# Side-chain replacements in a nanobody against a heavy-metal-associated domain

The target is a heavy-metal-associated domain-containing protein from a Synergistaceae bacterium.

Target sequence: MAQFVFSVPDMSCGHCKMRIAKALEEKGFTRFDISVEEKTVTVDAPDAGAVKAAIEDAGYDADLKA

Starting nanobody, numbered sequentially along the chain: QVQLVESGGGLVQPGGSLRLSCAASGFTLSNYYMSWVRQAPGEGFEWVSSILRSGYTVDGDSAKGRFTTSRDDAKNTLYLQMSNLQPEDTGVYYCATDVDPDGEDESGSWGQGTQVTVSS

A model of the two together, with the target as the first chain:
Amino acid sequence: MAQFVFSVPDMSCGHCKMRIAKALEEKGFTRFDISVEEKTVTVDAPDAGAVKAAIEDAGYDADLKA
Amino acid sequence: QVQLVESGGGLVQPGGSLRLSCAASGFTLSNYYMSWVRQAPGEGFEWVSSILRSGYTVDGDSAKGRFTTSRDDAKNTLYLQMSNLQPEDTGVYYCATDVDPDGEDESGSWGQGTQVTVSS
Repeated sequence: MAQFVFSVPDMSCGHCKMRIAKALEEKGFTRFDISVEEKTVTVDAPDAGAVKAAIEDAGYDADLKA
Repeated sequence: QVQLVESGGGLVQPGGSLRLSCAASGFTLSNYYMSWVRQAPGEGFEWVSSILRSGYTVDGDSAKGRFTTSRDDAKNTLYLQMSNLQPEDTGVYYCATDVDPDGEDESGSWGQGTQVTVSS
């Protein structure tokens, strides 16, 4: 398990946050934090690629932060 | 028999606080994402907040910073703690299952609602 932080610049409101949160929960991720203010999604996961895919399936571009 | 029963509404002065409860029977709340939705007189429904099955909460813009959604799994009850209430918060507050925050589909289970009135 590692913590990954993604930049999600198109996330603008609570509806966006809800869509991303539902997608993460559906994929089985249980420890995450979503900040509309910072445009970030932070997830504890074994693999960053799976997290990125989940966010993109919700309809949002996600870029892993360095 | 699936049932949601809201309670805790009432008359409160501006700046006041209320805690709403939503008691569920016939199903386990933690198996669903649950939402608070409100309707002001003469208005459509407005999504207030949701809590995911894991307990993660998401607030709508109108609730941000003032309302806290929580769930007591032992009591199978959903809560909405409201603070700094203003007259524009007046309305009927419903708890519901599987409500889409975009407001497109309202086909989940809904309670009867509890009236919140904020007036001096």

All structures and effects on binding described here are computed, and none has been checked by experiment.

## Leu52→Met, Arg53→Lys and Asp100→Gly

In the nanobody's CDR2 loop, Leu52 rests against the target's helical Met18, Ala21 and Glu25, while Arg53 forms a salt bridge and a backbone hydrogen bond with Glu25. Asp100, in CDR3, makes no persistent contact. Together, the three replacements are predicted to improve binding, and this variant becomes the template for further changes.

Met52 keeps the leucine's contacts and also reaches target Lys22. Lys53 retains the backbone hydrogen bond and lies against Glu25 without a salt bridge, and Gly100 stays off the target. Nanobody Ser54 loses its hydrogen bonds to Glu25, and Tyr56 its contact with Ala21. The flexible methionine may fit the helix better, but no single replacement can be credited.

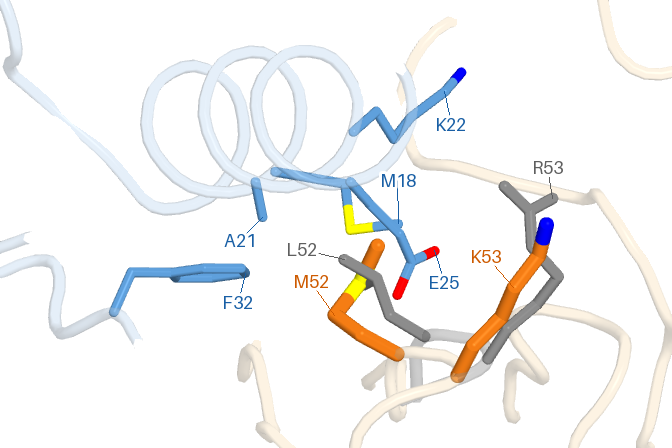
Leu52→Met and Arg53→Lys near target Met18, Ala21, Lys22, Glu25 and Phe32, with old side chains gray, new ones orange and target residues blue. Dashes in these pictures mark polar contacts in a single prediction; the text counts only contacts that most of the models share.

## Met52→Ala, Ser54→Thr and Pro101→Phe

The template's Met52 spans four residues of the target helix, Ser54 grazes Glu25 and Thr30, and Pro101 in CDR3 sits against His15 and Met18. The combination is expected to hurt severely. The variant cannot be placed reliably on the target, perhaps because alanine gives up nonpolar coverage or phenylalanine disturbs CDR3.

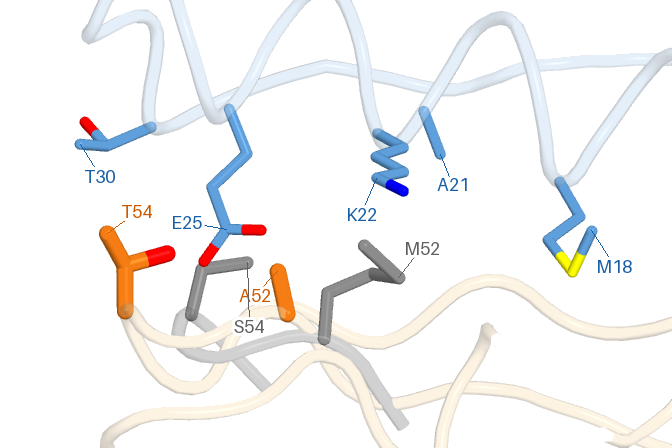
Met52→Ala and Ser54→Thr with target Met18, Ala21, Lys22, Glu25 and Thr30.

## Lys53→Arg, Val58→Ala and Pro101→Val

Nanobody Lys53 engages target Glu25, Val58 in CDR2 contacts Lys17 and Met18, and Pro101 meets His15 and Met18. Predicted affinity decreases sharply, and no dependable binding arrangement emerges. Two side chains bordering Met18 change at once, which may loosen the fit around it.

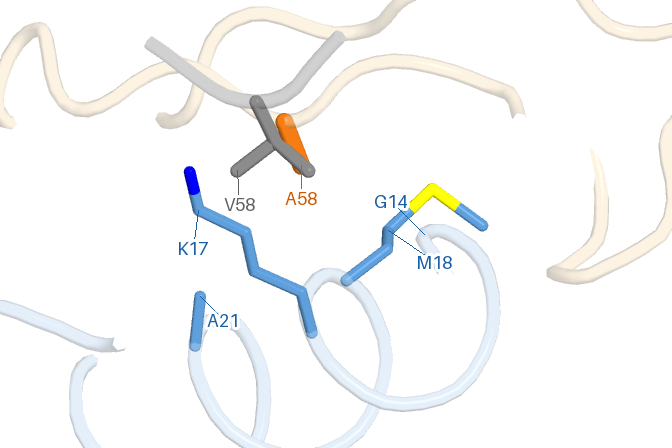
Val58→Ala with target Gly14, Lys17, Met18 and Ala21.

## Val58→Tyr, Pro101→Met and Asp102→Tyr

Val58 and Pro101 of the nanobody both touch target Met18, and Asp102 in CDR3 forms a salt bridge with Arg19. This variant underperforms the template in silico by a wide margin. Its position on the target is uncertain. Tyrosine cannot supply the negative charge that pairs with Arg19, and crowding around Met18 could also contribute.

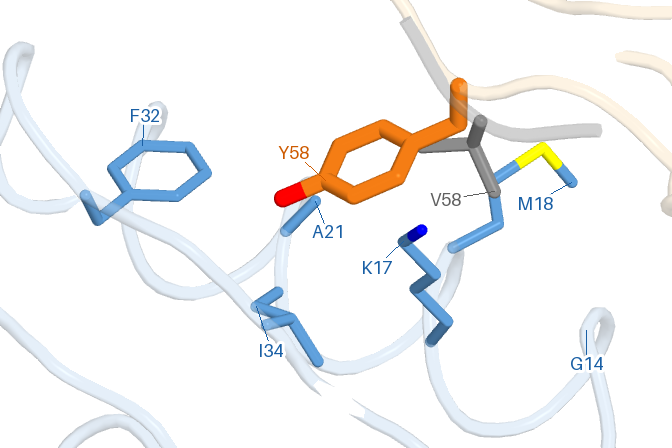
Val58→Tyr with target Gly14, Lys17, Met18, Ala21, Phe32 and Ile34.

## Tyr56→Trp

Tyr56, in CDR2, lies against the target's helical Lys17 and strand residues Phe32 and Asp33, and hydrogen-bonds to the backbone of Ile34. Tryptophan here is predicted to be strongly deleterious, leaving no well-defined complex. Aromatic character alone seems insufficient: the site probably depends on tyrosine's shape and on a hydroxyl placed to reach the strand.

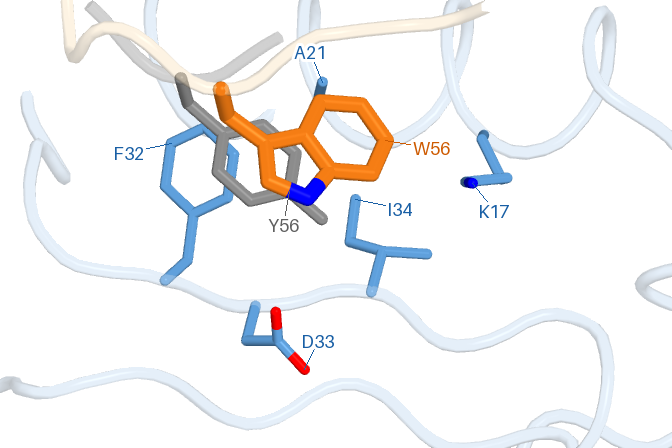
Tyr56→Trp with target Lys17, Ala21, Phe32, Asp33 and Ile34.

## Tyr56→Arg

This variant exchanges the same tyrosine, which links target Lys17 to the strand at Phe32 to Ile34, for a long, positively charged side chain. The replacement is predicted to impair binding greatly, and the modeled orientation is unreliable. Arginine can donate hydrogen bonds, but like tryptophan it presumably fails to reproduce tyrosine's geometry. Its charge may also be unwelcome beside Lys17.

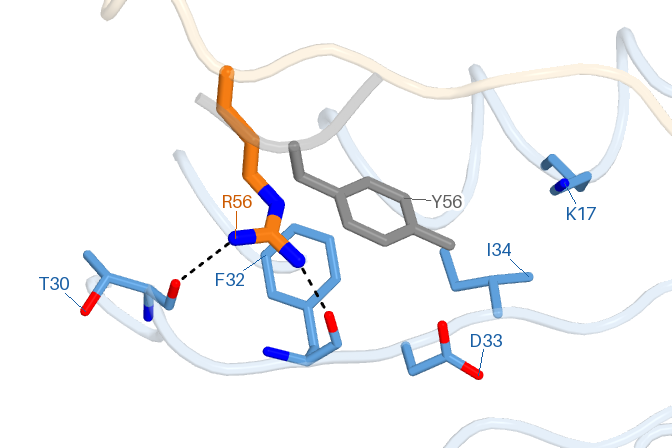
Tyr56→Arg with target Lys17, Thr30, Phe32, Asp33 and Ile34.

## Pro101→Leu

Nanobody Pro101, which contacts target His15 and Met18, is here the only residue changed. Predicted affinity decreases steeply, and no trustworthy complex forms in the model. Leucine is also nonpolar, so proline's compact ring or its restraint of the CDR3 backbone is probably what matters. Losing the proline could by itself account for the earlier variants that replaced it, so their other replacements remain hard to judge.

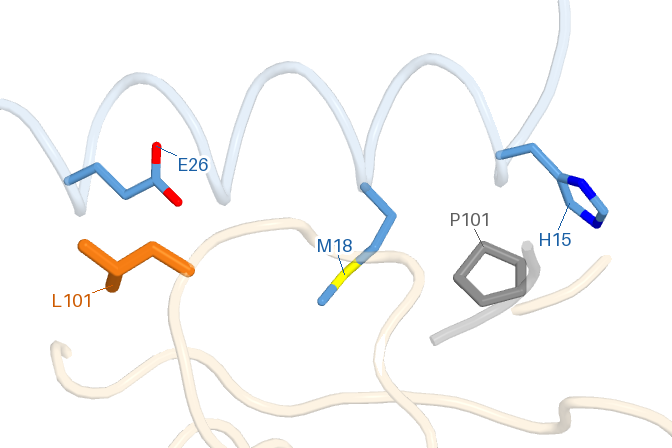
Pro101→Leu, laid onto the earlier design's pose, with target His15, Met18 and Glu26.

## Tyr33→Phe and Gly103→Leu

Tyr33, in CDR1, lies against target Met18 and Lys22, whereas Gly103 in CDR3 has no lasting contact. The pair is expected to help, and both replacements enter the template.

Phe33 keeps both contacts, Leu103 remains off the target, and nanobody Met52 no longer touches Lys22. The tyrosine hydroxyl thus appears dispensable. A plain ring may suit the nonpolar parts of Met18 and Lys22, or leucine may influence the shape of CDR3, but the two effects cannot be separated.

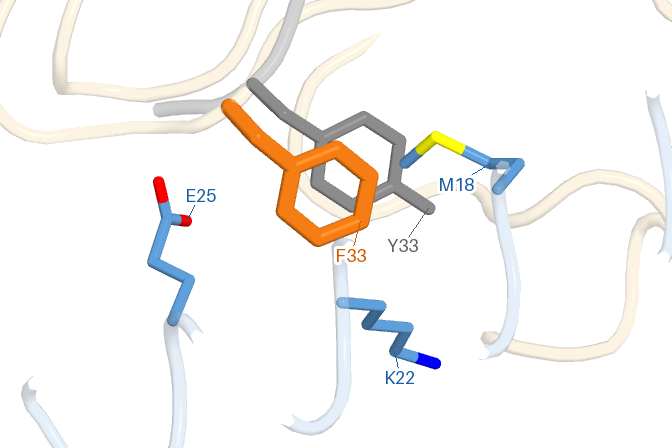
Tyr33→Phe with target Met18, Lys22 and Glu25.

## Asp59→Met

Asp59, in CDR2, makes only marginal contact with target Gly14. Its replacement is predicted to be beneficial and is carried forward into the template. Met59 is just as peripheral, so the contacts do not explain the gain. Removing a negative charge from the rim of the interface is one possible cause.

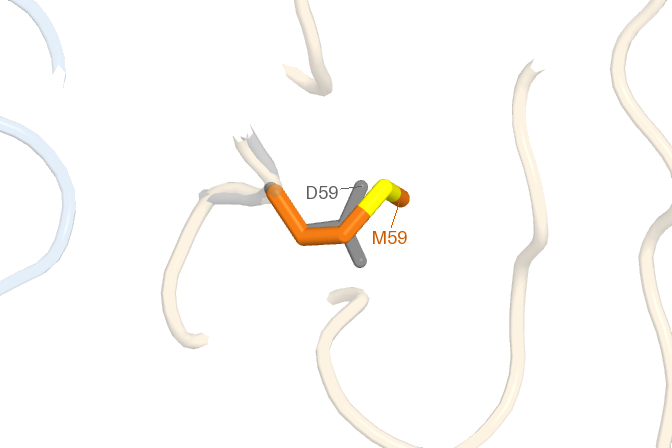
Asp59→Met, with no target residue close enough to be drawn.

## Tyr56→Pro, Pro101→His and Asp102→Tyr

In the current template, Tyr56 still bonds to the backbone of target Ile34, and Asp102 pairs with Arg19. Pro101 touches His15 and Met18 and also makes a backbone hydrogen bond to His15. A large loss of binding is predicted, with no settled placement of the nanobody. The variant alters two residues already sensitive to single replacements and removes the charge facing Arg19, so several causes are plausible.

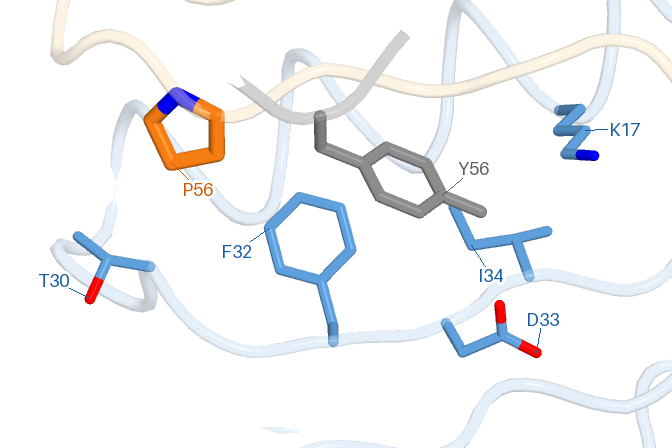
Tyr56→Pro with target Lys17, Thr30, Phe32, Asp33 and Ile34.

## Asn31→Ser, Lys53→Arg and Met59→Asp

Asn31, in CDR1, has no stable contact with the target. Lys53 lies against target Glu25 and hydrogen-bonds to it through the backbone, and Met59 only brushes Gly14. In silico, the variant underperforms badly.

Arg53 keeps the lysine's contacts and regains the salt bridge to Glu25, while Ser31 stays off the target and Asp59 remains marginal. These contacts do not account for the decline. Undoing the favorable replacement at position 59 probably contributes, and an added salt bridge evidently does not guarantee a better prediction.

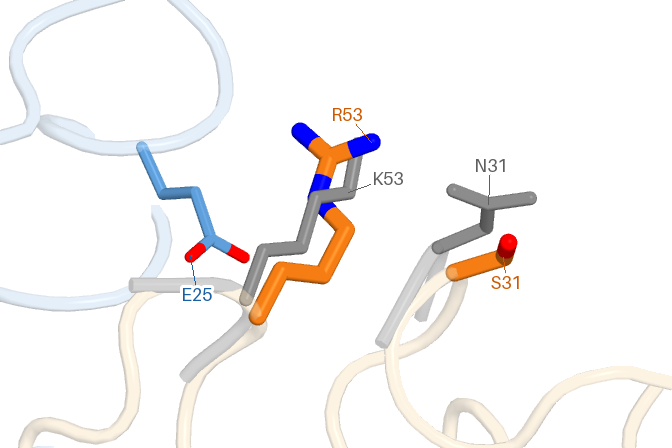
Lys53→Arg and Asn31→Ser with target Glu25.

## Pro101→Leu in the current template

Leucine again replaces the nanobody proline that contacts target His15 and Met18, now in a template carrying Phe33, Met59 and Leu103. It is expected to hurt considerably, and the binding mode is unresolved. The same result in two backgrounds supports a need for proline's shape or rigidity.

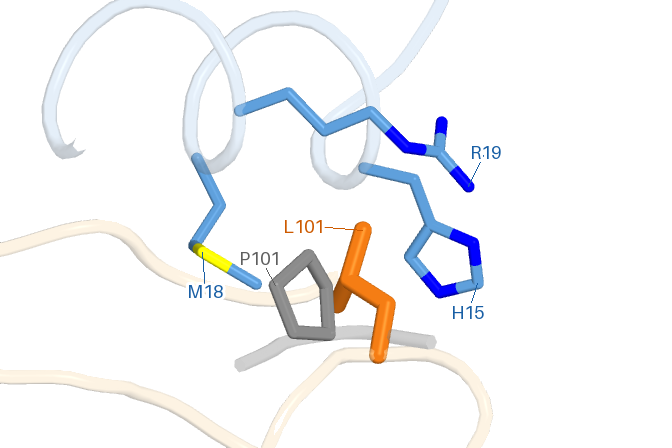
Pro101→Leu with target His15, Met18 and Arg19.

## Phe33→Thr

The ring of nanobody Phe33 covers target Met18 and Lys22. Threonine in its place is predicted to impair binding substantially. Thr33 gains a hydrogen bond to Glu25 but loses both of the ring's contacts. An exposed polar bond, which competes with water, probably cannot compensate for that nonpolar coverage.

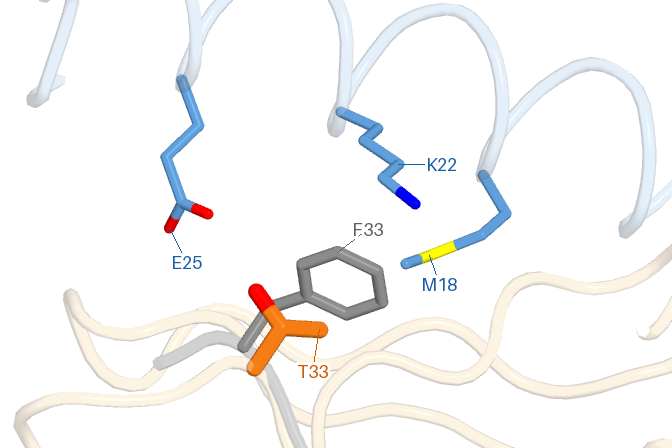
Phe33→Thr with target Met18, Lys22 and Glu25.

## Ser54→Gly and Pro101→Leu

Nanobody Ser54 skims target Glu25 and Thr30, while Pro101 sits against His15 and Met18. The pair is predicted to be highly deleterious, and the model offers no reliable docking position. Pro101→Leu has a comparable effect alone, so little can be inferred about glycine except that it provides no rescue.

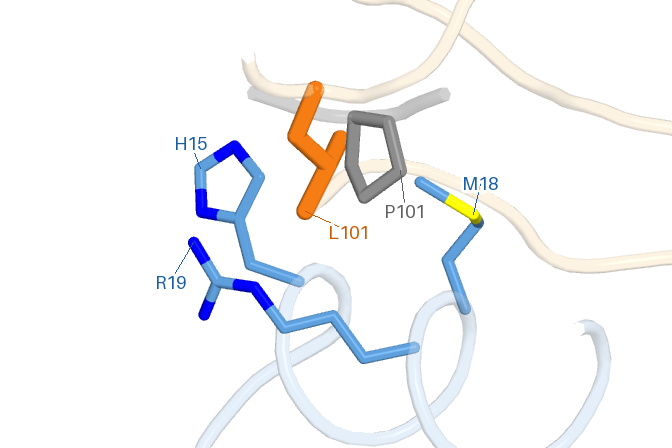
Pro101→Leu with target His15, Met18 and Arg19.

## Tyr56→Asn, Val58→Tyr and Pro101→Tyr

The template's Tyr56 reaches the target strand, Val58 contacts Lys17 and Met18, and Pro101 engages His15 and Met18. Predicted affinity decreases drastically, with no credible arrangement of the two chains. Asparagine lacks the ring and reach of Tyr56, and the new tyrosines may crowd Met18, although the individual contributions are unknown.

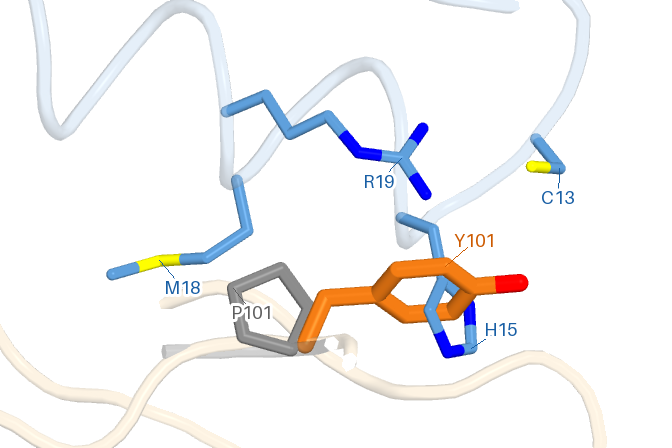
Pro101→Tyr, laid onto the earlier design's pose, with target Cys13, His15, Met18 and Arg19.

## Ser54→Asp

Only Ser54 changes here, a CDR2 residue in slight contact with target Glu25 and Thr30. Aspartate is expected to hurt a great deal and leaves the complex poorly defined. Its negative charge may repel Glu25 or disturb the CDR2 turn, suggesting that even a lightly contacting position can be restrictive.

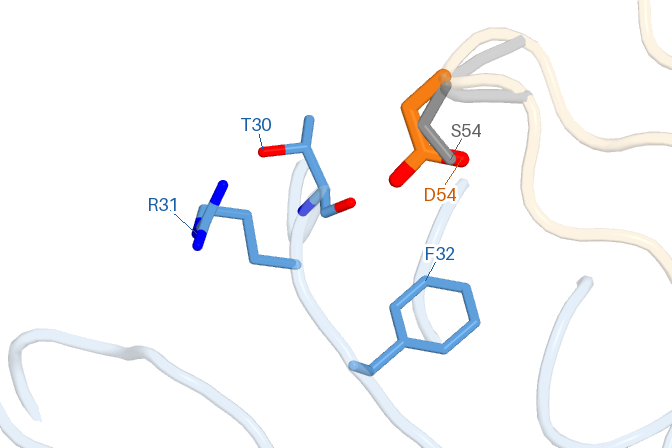
Ser54→Asp, laid onto the earlier design's pose, with target Thr30, Arg31 and Phe32.

## Phe33→His and Asp102→Gly

Nanobody Phe33 rests on target Met18 and Lys22, and Asp102 pairs with Arg19. The variant falls far below the template in silico, and its placement is uncertain. Histidine offers a smaller, more polar ring, and glycine cannot form the salt bridge. Either change could be responsible.

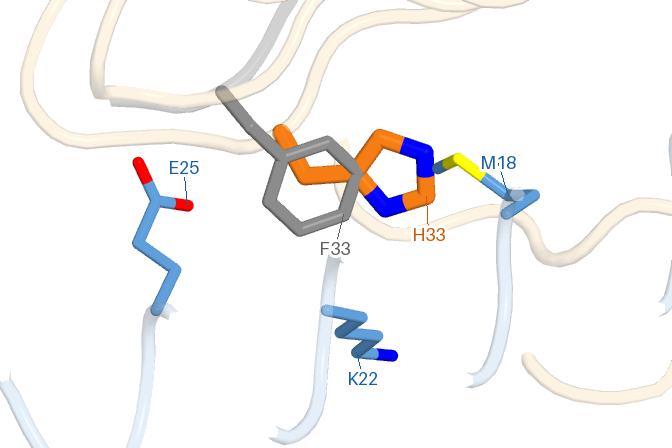
Phe33→His with target Met18, Lys22 and Glu25.

## Final design and target preferences

The best design is the template established by Asp59→Met, which also carries Tyr33→Phe, Leu52→Met, Arg53→Lys, Asp100→Gly and Gly103→Leu. It is predicted to bind far better than the starting nanobody, and its interface is modeled with confidence.

Final sequence: QVQLVESGGGLVQPGGSLRLSCAASGFTLSNYFMSWVRQAPGEGFEWVSSIMKSGYTVMGDSAKGRFTTSRDDAKNTLYLQMSNLQPEDTGVYYCATDVGPDLEDESGSWGQGTQVTVSS

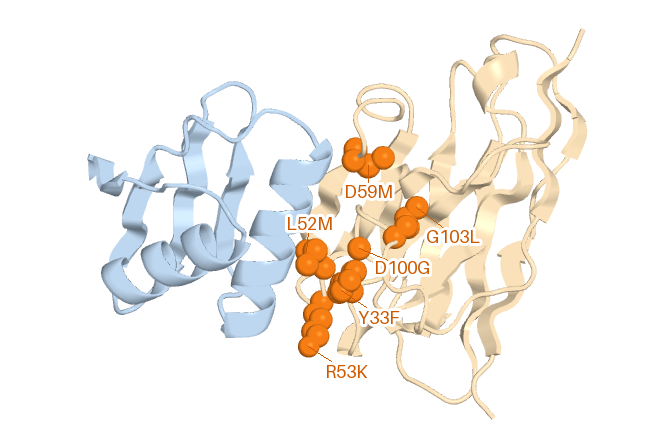
The final complex, with the target pale blue, the nanobody pale orange and side chains that differ from the start as orange spheres.

The predictions favor a largely nonpolar surface around target Met18, supplied by nanobody Phe33, Trp47, Ser50, Met52, Val58 and Pro101. Position 33 appears to need a large aromatic ring. The clearest preferences are for Tyr56, which bonds to the backbone of target Ile34, and Pro101, which meets His15. Methionine is favored over aspartate at position 59, despite minimal contact.

Polar contacts surround this center. Nanobody Lys53 engages target Glu25, Asp102 pairs with Arg19, and framework residues Asp61 and Lys64 bond to the Gly14 backbone and Glu37, respectively. Retaining these is reasonable, although none is tested alone.

The predictions argue against replacing Tyr56 or Pro101, putting aspartate at position 54, or trading the ring at position 33 for a small polar side chain, even one that gains a hydrogen bond.